Biochemist: Which surface of the target does this minibinder cover? The target is a CBS domain containing protein from Halobacteria, and the binder has 92 residues.

Target sequence: MMIRTTVESVDLRSPPPITPETPVTEAAHSLRRPPVSALPVLEDGSVVGIVTESDIVALVAETDERPATRTIMSAPVTTISPTATITDAAETMRTHGVKHLPVVSDGVYRGLLSARTLAPYLSRHRLEIEWQDEPMRVEATEGRGLTAGN

Starting binder: SSSRTLRMRDGDVVEFDEDGIRVRVRARGDDATVTLESERYVATIDLDLRRNRVTIYYGLEDDNLMVAVERRPKDGDDSDFEFVPVVPADDR

This is the structural model for those sequences.
Amino acid sequence: MMIRTTVESVDLRSPPPITPETPVTEAAHSLRRPPVSALPVLEDGSVVGIVTESDIVALVAETDERPATRTIMSAPVTTISPTATITDAAETMRTHGVKHLPVVSDGVYRGLLSARTLAPYLSRHRLEIEWQDEPMRVEATEGRGLTAGN
Amino acid sequence: SSSRTLRMRDGDVVEFDEDGIRVRVRARGDDATVTLESERYVATIDLDLRRNRVTIYYGLEDDNLMVAVERRPKDGDDSDFEFVPVVPADDR
């Protein structure tokens, strides 16, 4: 991964934005469609918030009301410049505890950057780990190794 | 040469080196601890392997250790991605 790779060089996903007046039921409907995990909230072209599945769950846990998005959205929102490096974007996600950053240039929304999108650009190795339950073994007593990649 | 799969059981310890990153996975019960150490930095990840399938993405970018973890619940559809904090290697 080259250190000069910038946010604008990444193929961003851009879920359709919503507004602060969008009913949470409409936002929830949009969030049901994979791979959408967050929706940017725009007002007059500016990002004013983000709504996630967790925000919807928190609302339902507290009330039967179905208000406008502005009531539940995360605000203020942390954004990132398209000219920032992808390393800076990852650090921003880490330090602010967020998994999505709206990309904004001169107040104009450009798209939504996610940790899922960034990870392949910043790391070339994958390690998958699975738990392996070991059922009762009748044949293991004969010295057959349990060795095959387990 | 960038993908490995480990099937872990209680008490297993696996250690390997990839591009100057020493990776160690230790299982205790159905939990595991993963340590990734480069020359300058180290990351540590605690995993619940009973509940999750796990993928760790890692590498070096100009001596910066970059680590992300994906946890996929075994009984669900959603996965969780996060970048893992690193500390200087002399702080471990």
């Amino acid at each position: 991964m080259m250190i000069r790779t910038t946010v604008e060089s990444v193929d961003l996903r851009s879920p359709p934005p919503i507004t602060p007046e969008t009913p949470v039921t409409e936002a929830a409907h949009s969030l049901r469609r994979p791979p959408v995990s967050a929706l940017p909230v725009l007002e007059d072209g500016s990002v004013v918030g983000i709504v996630t599945e967790s925000d919807i769950v928190a609302l339902v846990a507290e009330t039967d009301e179905r208000p406008a998005t502005r009531t539940i959205m995360s605000a203020p929102v942390t954004t990132i410049s398209p000219t920032a490096t992808i390393t800076d974007a990852a650090e921003t996600m880490r330090t602010h505890g967020v998994k999505h950053l709206p990309v904004v240039s001169d107040g104009v929304y450009r798209g939504l950057l996610s940790a899922r999108t960034l990870a392949p650009y910043l790391s070339r190795h994958r390690l998958e780990i699975e738990w392996q339950d070991e059922p009762m073994r009748v044949e293991a007593t004969e010295g057959r190794g349990l060795t095959a990649g387990n | 040469s960038s993908s490995r799969t480990l099937r872990m059981r209680d008490g297993d310890v696996v250690e390997f080196d990839e591009d100057g990153i020493r990776v160690r996975v230790r299982a205790r019960g159905d939990d595991a601890t993963v340590t990734l150490e480069s020359e300058r930095y180290v990351a540590t990840i605690d995993l619940d392997l009973r509940r999750n399938r796990v993928t760790i993405y890692y590498g070096l970018e100009d001596d910066n250790l970059m680590v992300a973890v994906e946890r996929r619940p075994k009984d669900g559809d959603d996965s969780d991605f996060e970048f893992v904090p690193v500390v200087p290697a002399d702080d471990r």

Structural biologist: It covers an extended strand, target His125 to Trp131, and a neighbouring helical patch. Binder strands 1 and 6 pair with the target strand through backbone hydrogen bonds, while strands 7 and 8 lie against the helices. All structures and binding outcomes here come from computational prediction, with nothing measured.

Biochemist: With the starting binder as the template, what does Glu18Tyr/Ile56Trp do?

Structural biologist: Binder Glu18 rests against target His125, and Ile56 meets target Leu127 through both backbone and side chain. Computed binding goes down. The new residues keep those partners, but the salt bridge from binder Glu70 to target Arg116 disappears. The added bulk may shift the binder, though neither substitution can be blamed alone.

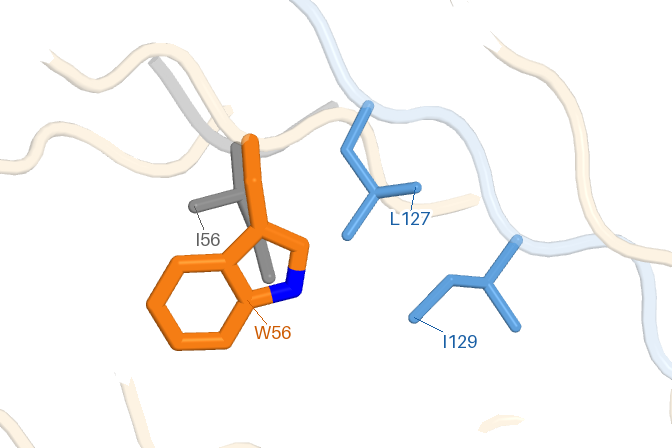
Ile56Trp beside target Leu127 and Ile129, with the old side chain gray, the new one orange and target residues blue. In every panel, a dashed line is a polar contact in that particular model; the discussion ignores those that don't recur across predictions.

Biochemist: What about Tyr58Phe/Met66Trp on the same template?

Structural biologist: Binder Tyr58, in strand 6, pairs with the backbone of target Arg124 and His125; Met66, in strand 7, touches target Leu122. The modelled interface improves greatly, and this variant becomes the template. Phe58 keeps the pairing, while Trp66 spreads across target Ala90, Glu91, Arg94 and Leu122 and makes a backbone hydrogen bond with Ser123. The broad indole plausibly covers the helical patch better, but this pair does not separate the contributions.

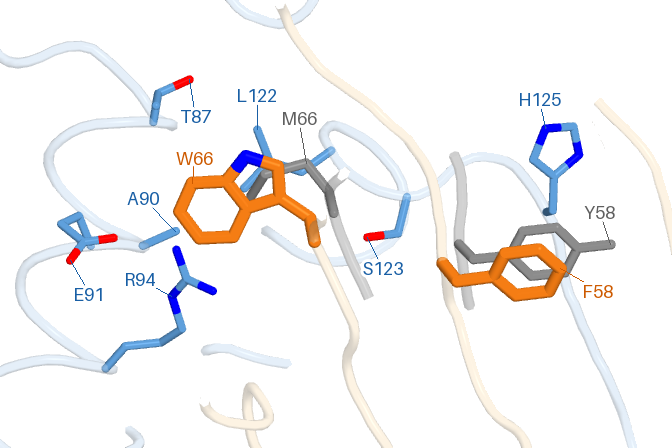
Tyr58Phe/Met66Trp with target Ala90, Glu91, Arg94, Leu122, Ser123 and His125.

Biochemist: How does Thr5His/Met8Leu fare?

Structural biologist: In strand 1, Thr5 touches target Glu128, and Met8 pairs with the backbone of target Glu130 and Gln132. Computed binding holds level, so neither substitution is kept. His5 hydrogen-bonds to both glutamates, and Leu8 adds nonpolar contact with target Ile129 and Trp131. The contacts do not explain why these additions bring no benefit.

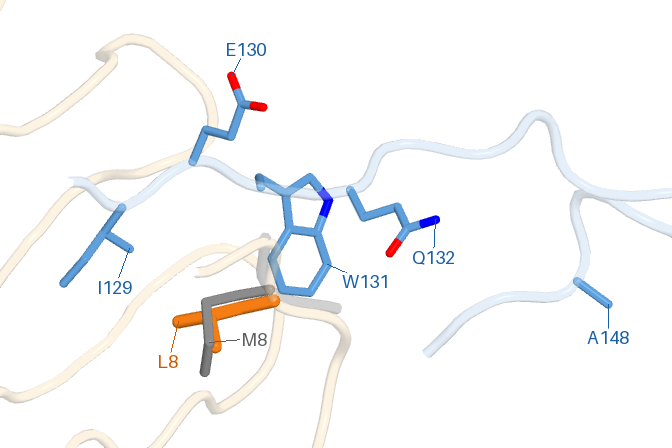
Met8Leu with target Ile129, Glu130, Trp131 and Gln132.

Biochemist: And Phe81Val, in strand 8?

Structural biologist: Phe81 lies against target Ala115, Arg116 and Ala119. The substitution is predicted to improve binding and joins the template. Valine gives up Ala119, but binder Ser79 gains a backbone hydrogen bond with target Arg116, and binder Asp80 settles against target Lys99. A smaller side chain that favors strands may let this segment sit closer.

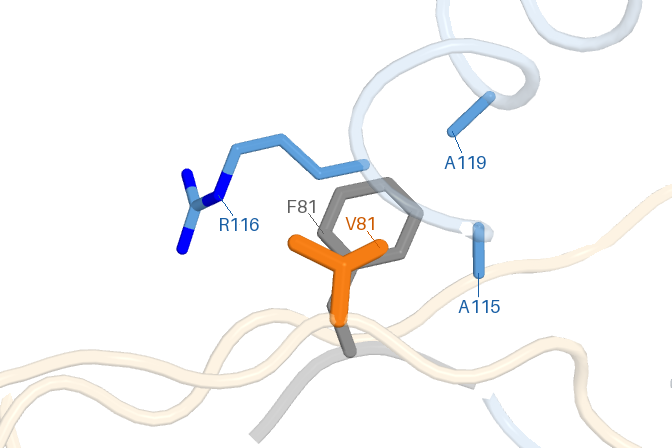
Phe81Val with target Ala115, Arg116 and Ala119.

Biochemist: What happens with Asp30Pro?

Structural biologist: Asp30, in a binder loop, leans on target Trp131. The predicted effect is neutral, and the template stands. Proline touches the same ring, suggesting that this contact needs no charge.

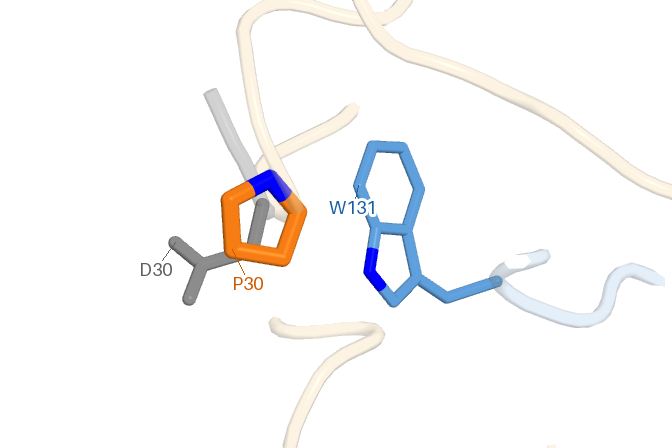
Asp30Pro beside target Trp131.

Biochemist: What does Val67Ser/Val81Phe do?

Structural biologist: Val67, in strand 7, only grazes target Ser123, while Val81 contacts target Ala115 and Arg116. This variant underperforms badly in silico and is dropped. Ser67 remains peripheral; Phe81 regains target Ala119, but binder Ser79 loses its backbone hydrogen bond with target Arg116. That fits a preference for valine at 81, although serine may also weaken strand 7 and add to the loss.

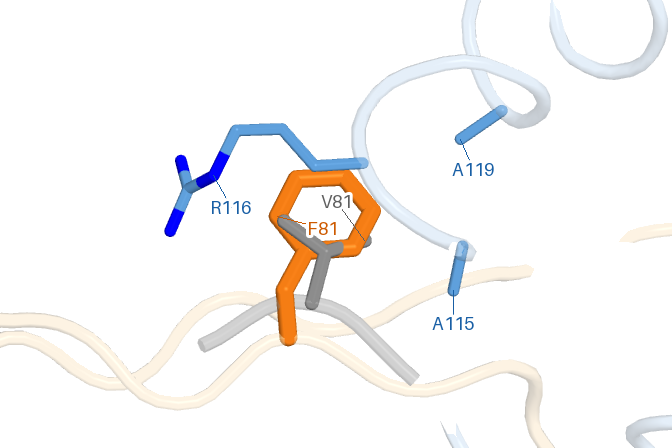
Val81Phe with target Ala115, Arg116 and Ala119.

Biochemist: And Glu61Gln?

Structural biologist: Glu61, in strand 6, touches target Ile3. Computed binding hardly moves, so glutamate stays. Glutamine contacts target Leu122 instead, perhaps trading one modest contact for another.

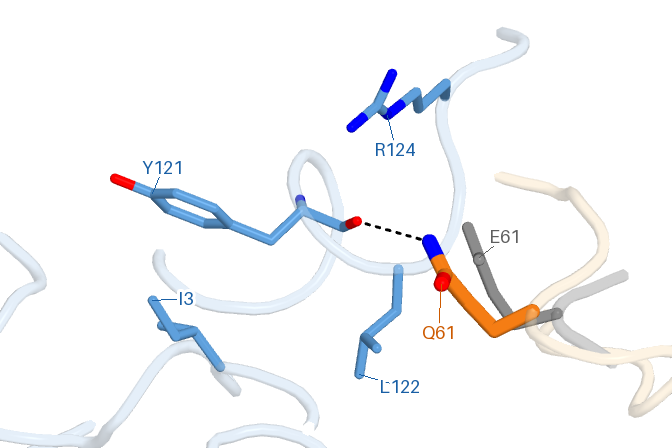
Glu61Gln with target Ile3, Tyr121, Leu122 and Arg124.

Biochemist: How about Phe58Gln/Asp78Tyr?

Structural biologist: Phe58 pairs with target Arg124 and His125, and binder loop residue Asp78 sits near the like charge of target Glu53. The variant ties with the template in silico and is set aside. Gln58 keeps His125 but loses the Arg124 backbone bond, while Tyr78 removes the charge opposition. These effects could be small, or could cancel.

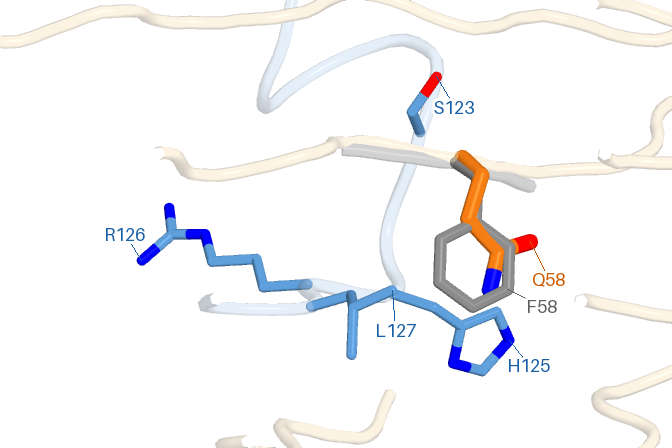
Phe58Gln with target Ser123, His125, Arg126 and Leu127.

Biochemist: What comes of Arg4Met/Met8Arg?

Structural biologist: Both make backbone bonds, Arg4 with target Arg126 and Glu128, and Met8 with target Glu130 and Gln132. Predicted binding is about the same, leaving the template in place. Met4 preserves its pairing, whereas Arg8 loses its own and lies against target Trp131. Some contact with target Leu127 and Ile129 also goes, so the contacts do not explain the tolerance.

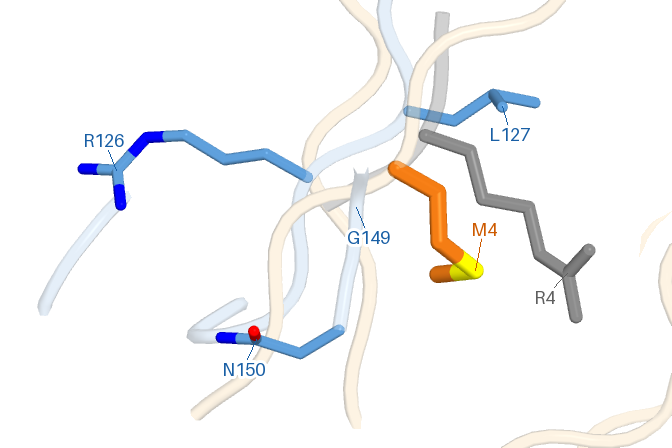
Arg4Met with target Arg126, Leu127, Gly149 and Asn150.

Biochemist: And Arg4Ile alone?

Structural biologist: Arg4, again, pairs with target Arg126 and Glu128. There is no clear predicted effect, and arginine stays. Isoleucine retains the bonds and adds contact with target Leu127. As with methionine, the position seems to work mainly through its backbone.

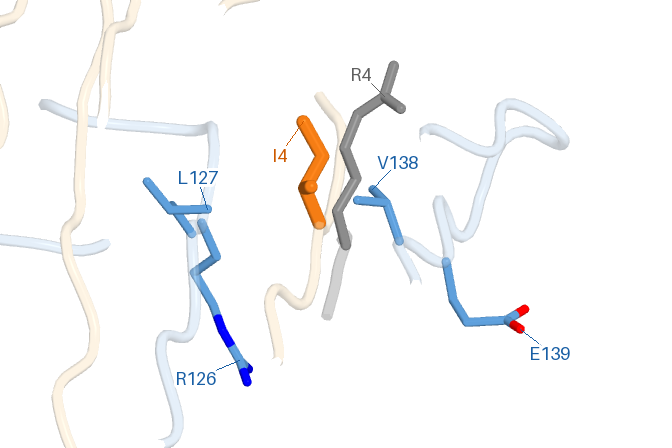
Arg4Ile with target Arg126, Leu127, Val138 and Glu139.

Biochemist: What does Phe58Asn/Trp66Met do?

Structural biologist: Phe58 rests on target His125, and Trp66 spans target Ala90, Glu91, Arg94 and Leu122. Computed binding is essentially unchanged, and the template is retained. Asn58 keeps only the backbone pairing, and Met66 merely brushes Ala90 and Leu122. New contacts from binder Ser2 to target Arg124 and binder Tyr57 to target Pro120 might compensate. This cautions against calling the tryptophan essential.

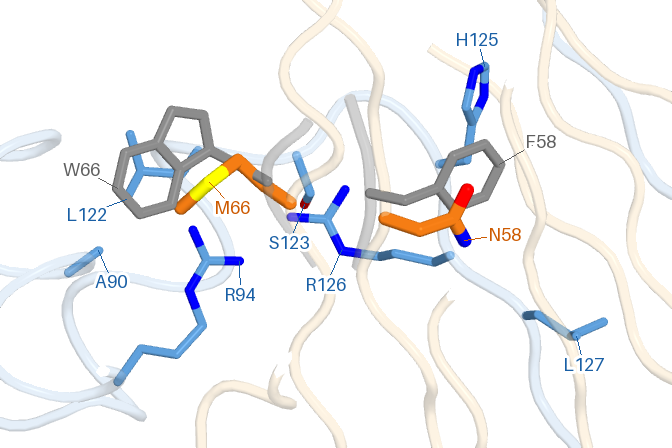
Phe58Asn/Trp66Met with target Ala90, Arg94, Leu122 and His125.

Biochemist: How does Val67Ile/Asp78Gly compare?

Structural biologist: Val67 scarcely reaches target Ser123, and Asp78 lies near target Glu53. The modelled interface is no better or worse, so neither is adopted. Ile67 stays marginal, and Gly78 has no lasting partner. Removing that charge again brings no gain, suggesting that the repulsion is weak.

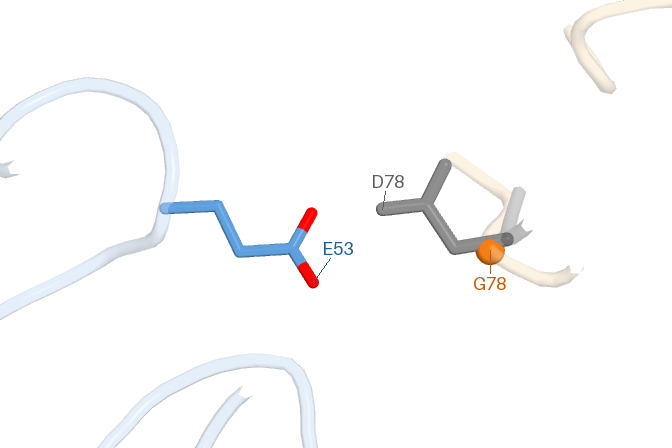
Asp78Gly near target Glu53.

Biochemist: What about Asp10Trp?

Structural biologist: Asp10, in a binder loop, makes glancing contact with target Trp131. The predicted effect is negligible, and aspartate remains. The new tryptophan lies against Trp131, but binder Asp30 loses its contact there, so one may simply replace the other.

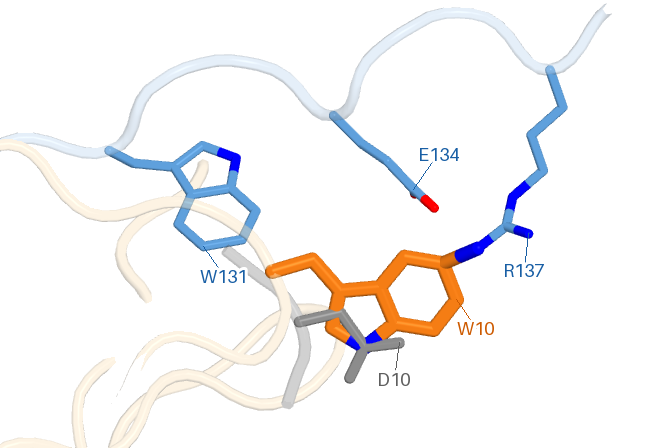
Asp10Trp with target Trp131, Glu134 and Arg137.

Biochemist: And Phe16Glu?

Structural biologist: Phe16, in strand 2, sits against target Leu127. The variant matches the template in silico without replacing it. Glutamate finds no stable partner, and binder Ile56 also loses its side-chain contact with Leu127. Backbone pairing may be enough to hold this region in the model.

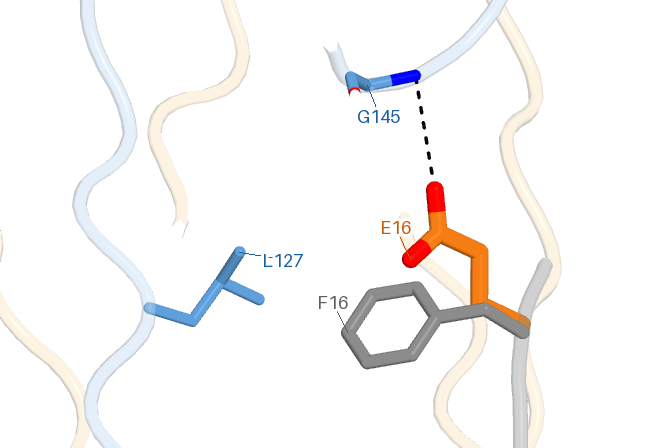
Phe16Glu with target Leu127 and Gly145.

Biochemist: What does Thr5Lys change?

Structural biologist: Thr5 contacts target Glu128. Computed binding stays level, so threonine is kept. Lysine reaches target Glu128 and Glu130, forming a salt bridge with the latter. As with histidine here, new polar contacts may only repay the cost of displacing water.

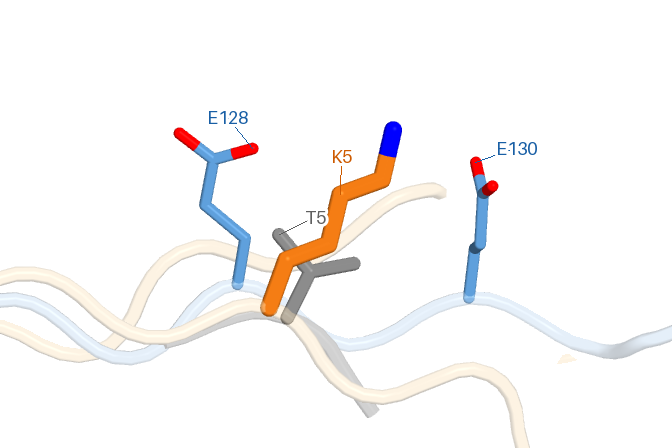
Thr5Lys with target Glu128 and Glu130.

Biochemist: How about Glu18Ser/Val34Leu?

Structural biologist: Glu18, in strand 2, touches target His125, while Val34, in strand 4, skims target Ile129. Predicted binding is similar, and the template holds. Ser18 largely withdraws from His125, and Leu34 only grazes target Leu127. Both positions appear peripheral in this variant.

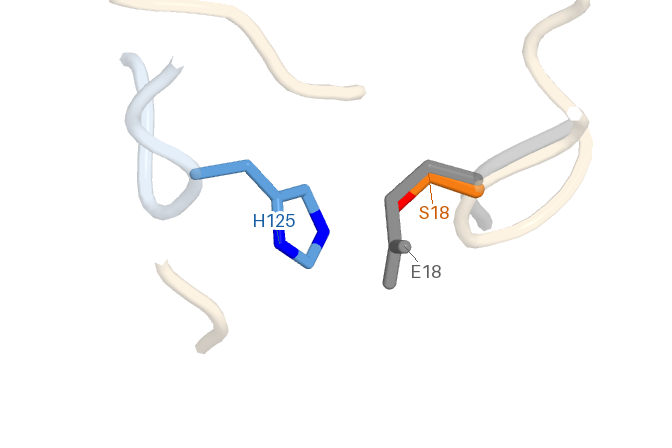
Glu18Ser beside target His125.

Biochemist: And Ser1Gln/Ser3Gln?

Structural biologist: At the binder's amino terminus, Ser1 contacts target Arg124, and Ser3 just reaches target Arg126. The predicted effect is neutral, so the serines stay. Gln1 keeps its partner and Gln3 meets Arg126 more fully, but flexible side chains near a terminus probably contribute little.

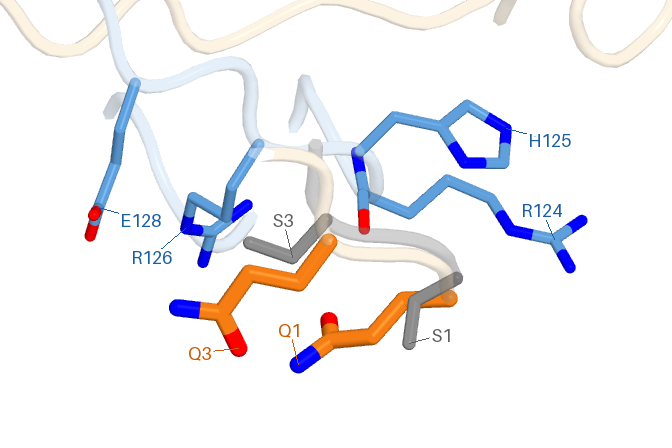
Ser1Gln/Ser3Gln with target Arg124, His125, Arg126 and Glu128.

Biochemist: What happens with Phe58Tyr?

Structural biologist: Phe58 pairs with target Arg124 and His125 and leans on the histidine. Computed binding shows no real change, and phenylalanine stays. Tyrosine keeps those contacts and adds target Arg126. The hydroxyl seems unimportant, which points toward Trp66 for the earlier gain, although Phe58Asn/Trp66Met leaves that uncertain.

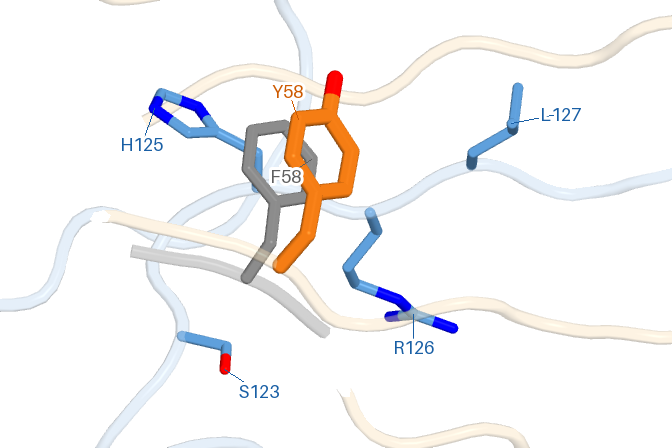
Phe58Tyr with target Ser123, His125, Arg126 and Leu127.

Biochemist: Which design is best overall?

Structural biologist: The one carrying Tyr58Phe/Met66Trp/Phe81Val, which far outperforms the starting binder in silico and has a confidently predicted interface.

Final binder: SSSRTLRMRDGDVVEFDEDGIRVRVRARGDDATVTLESERYVATIDLDLRRNRVTIYFGLEDDNLWVAVERRPKDGDDSDVEFVPVVPADDR

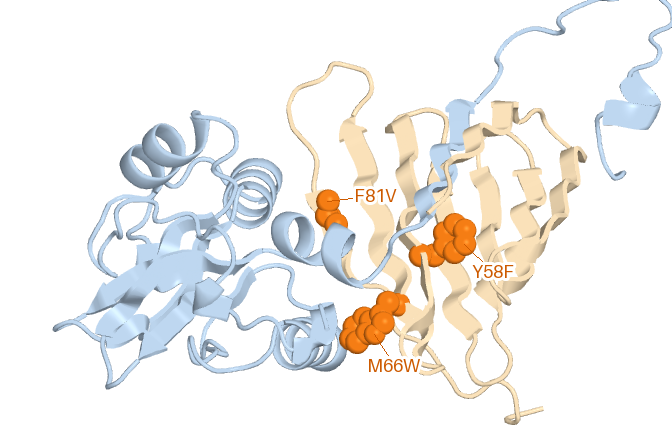
The whole final complex, with the target pale blue, the binder pale orange and the Tyr58Phe/Met66Trp/Phe81Val side chains as orange spheres.

Biochemist: So what does this target want from a binder?

Structural biologist: The predictions favor backbone pairing along target Arg124 to Gln132, supplied by binder positions 2, 4, 6 and 8 on one side and 54, 56 and 58 on the other. Several of these tolerate quite different side chains, and extra polar contacts along the strand bring no clear benefit.

The predicted gains appear to come at the helical patch. There the models favor a compact valine at binder position 81, against target Ala115 and Arg116, and, less certainly, a broad aromatic at 66, which arrives together with Phe58. Binder Phe83 covers nonpolar target residues including Met93, Leu118 and Leu122, while binder Glu70 and Asp80 form salt bridges with target Arg116 and Lys99, respectively; their importance is inferred from contacts alone.

The predictions argue against phenylalanine at binder position 81, especially with serine at 67, and against the bulky combination of Tyr18 and Trp56. How well neighbouring residues can settle seems to matter more than how much a single side chain touches.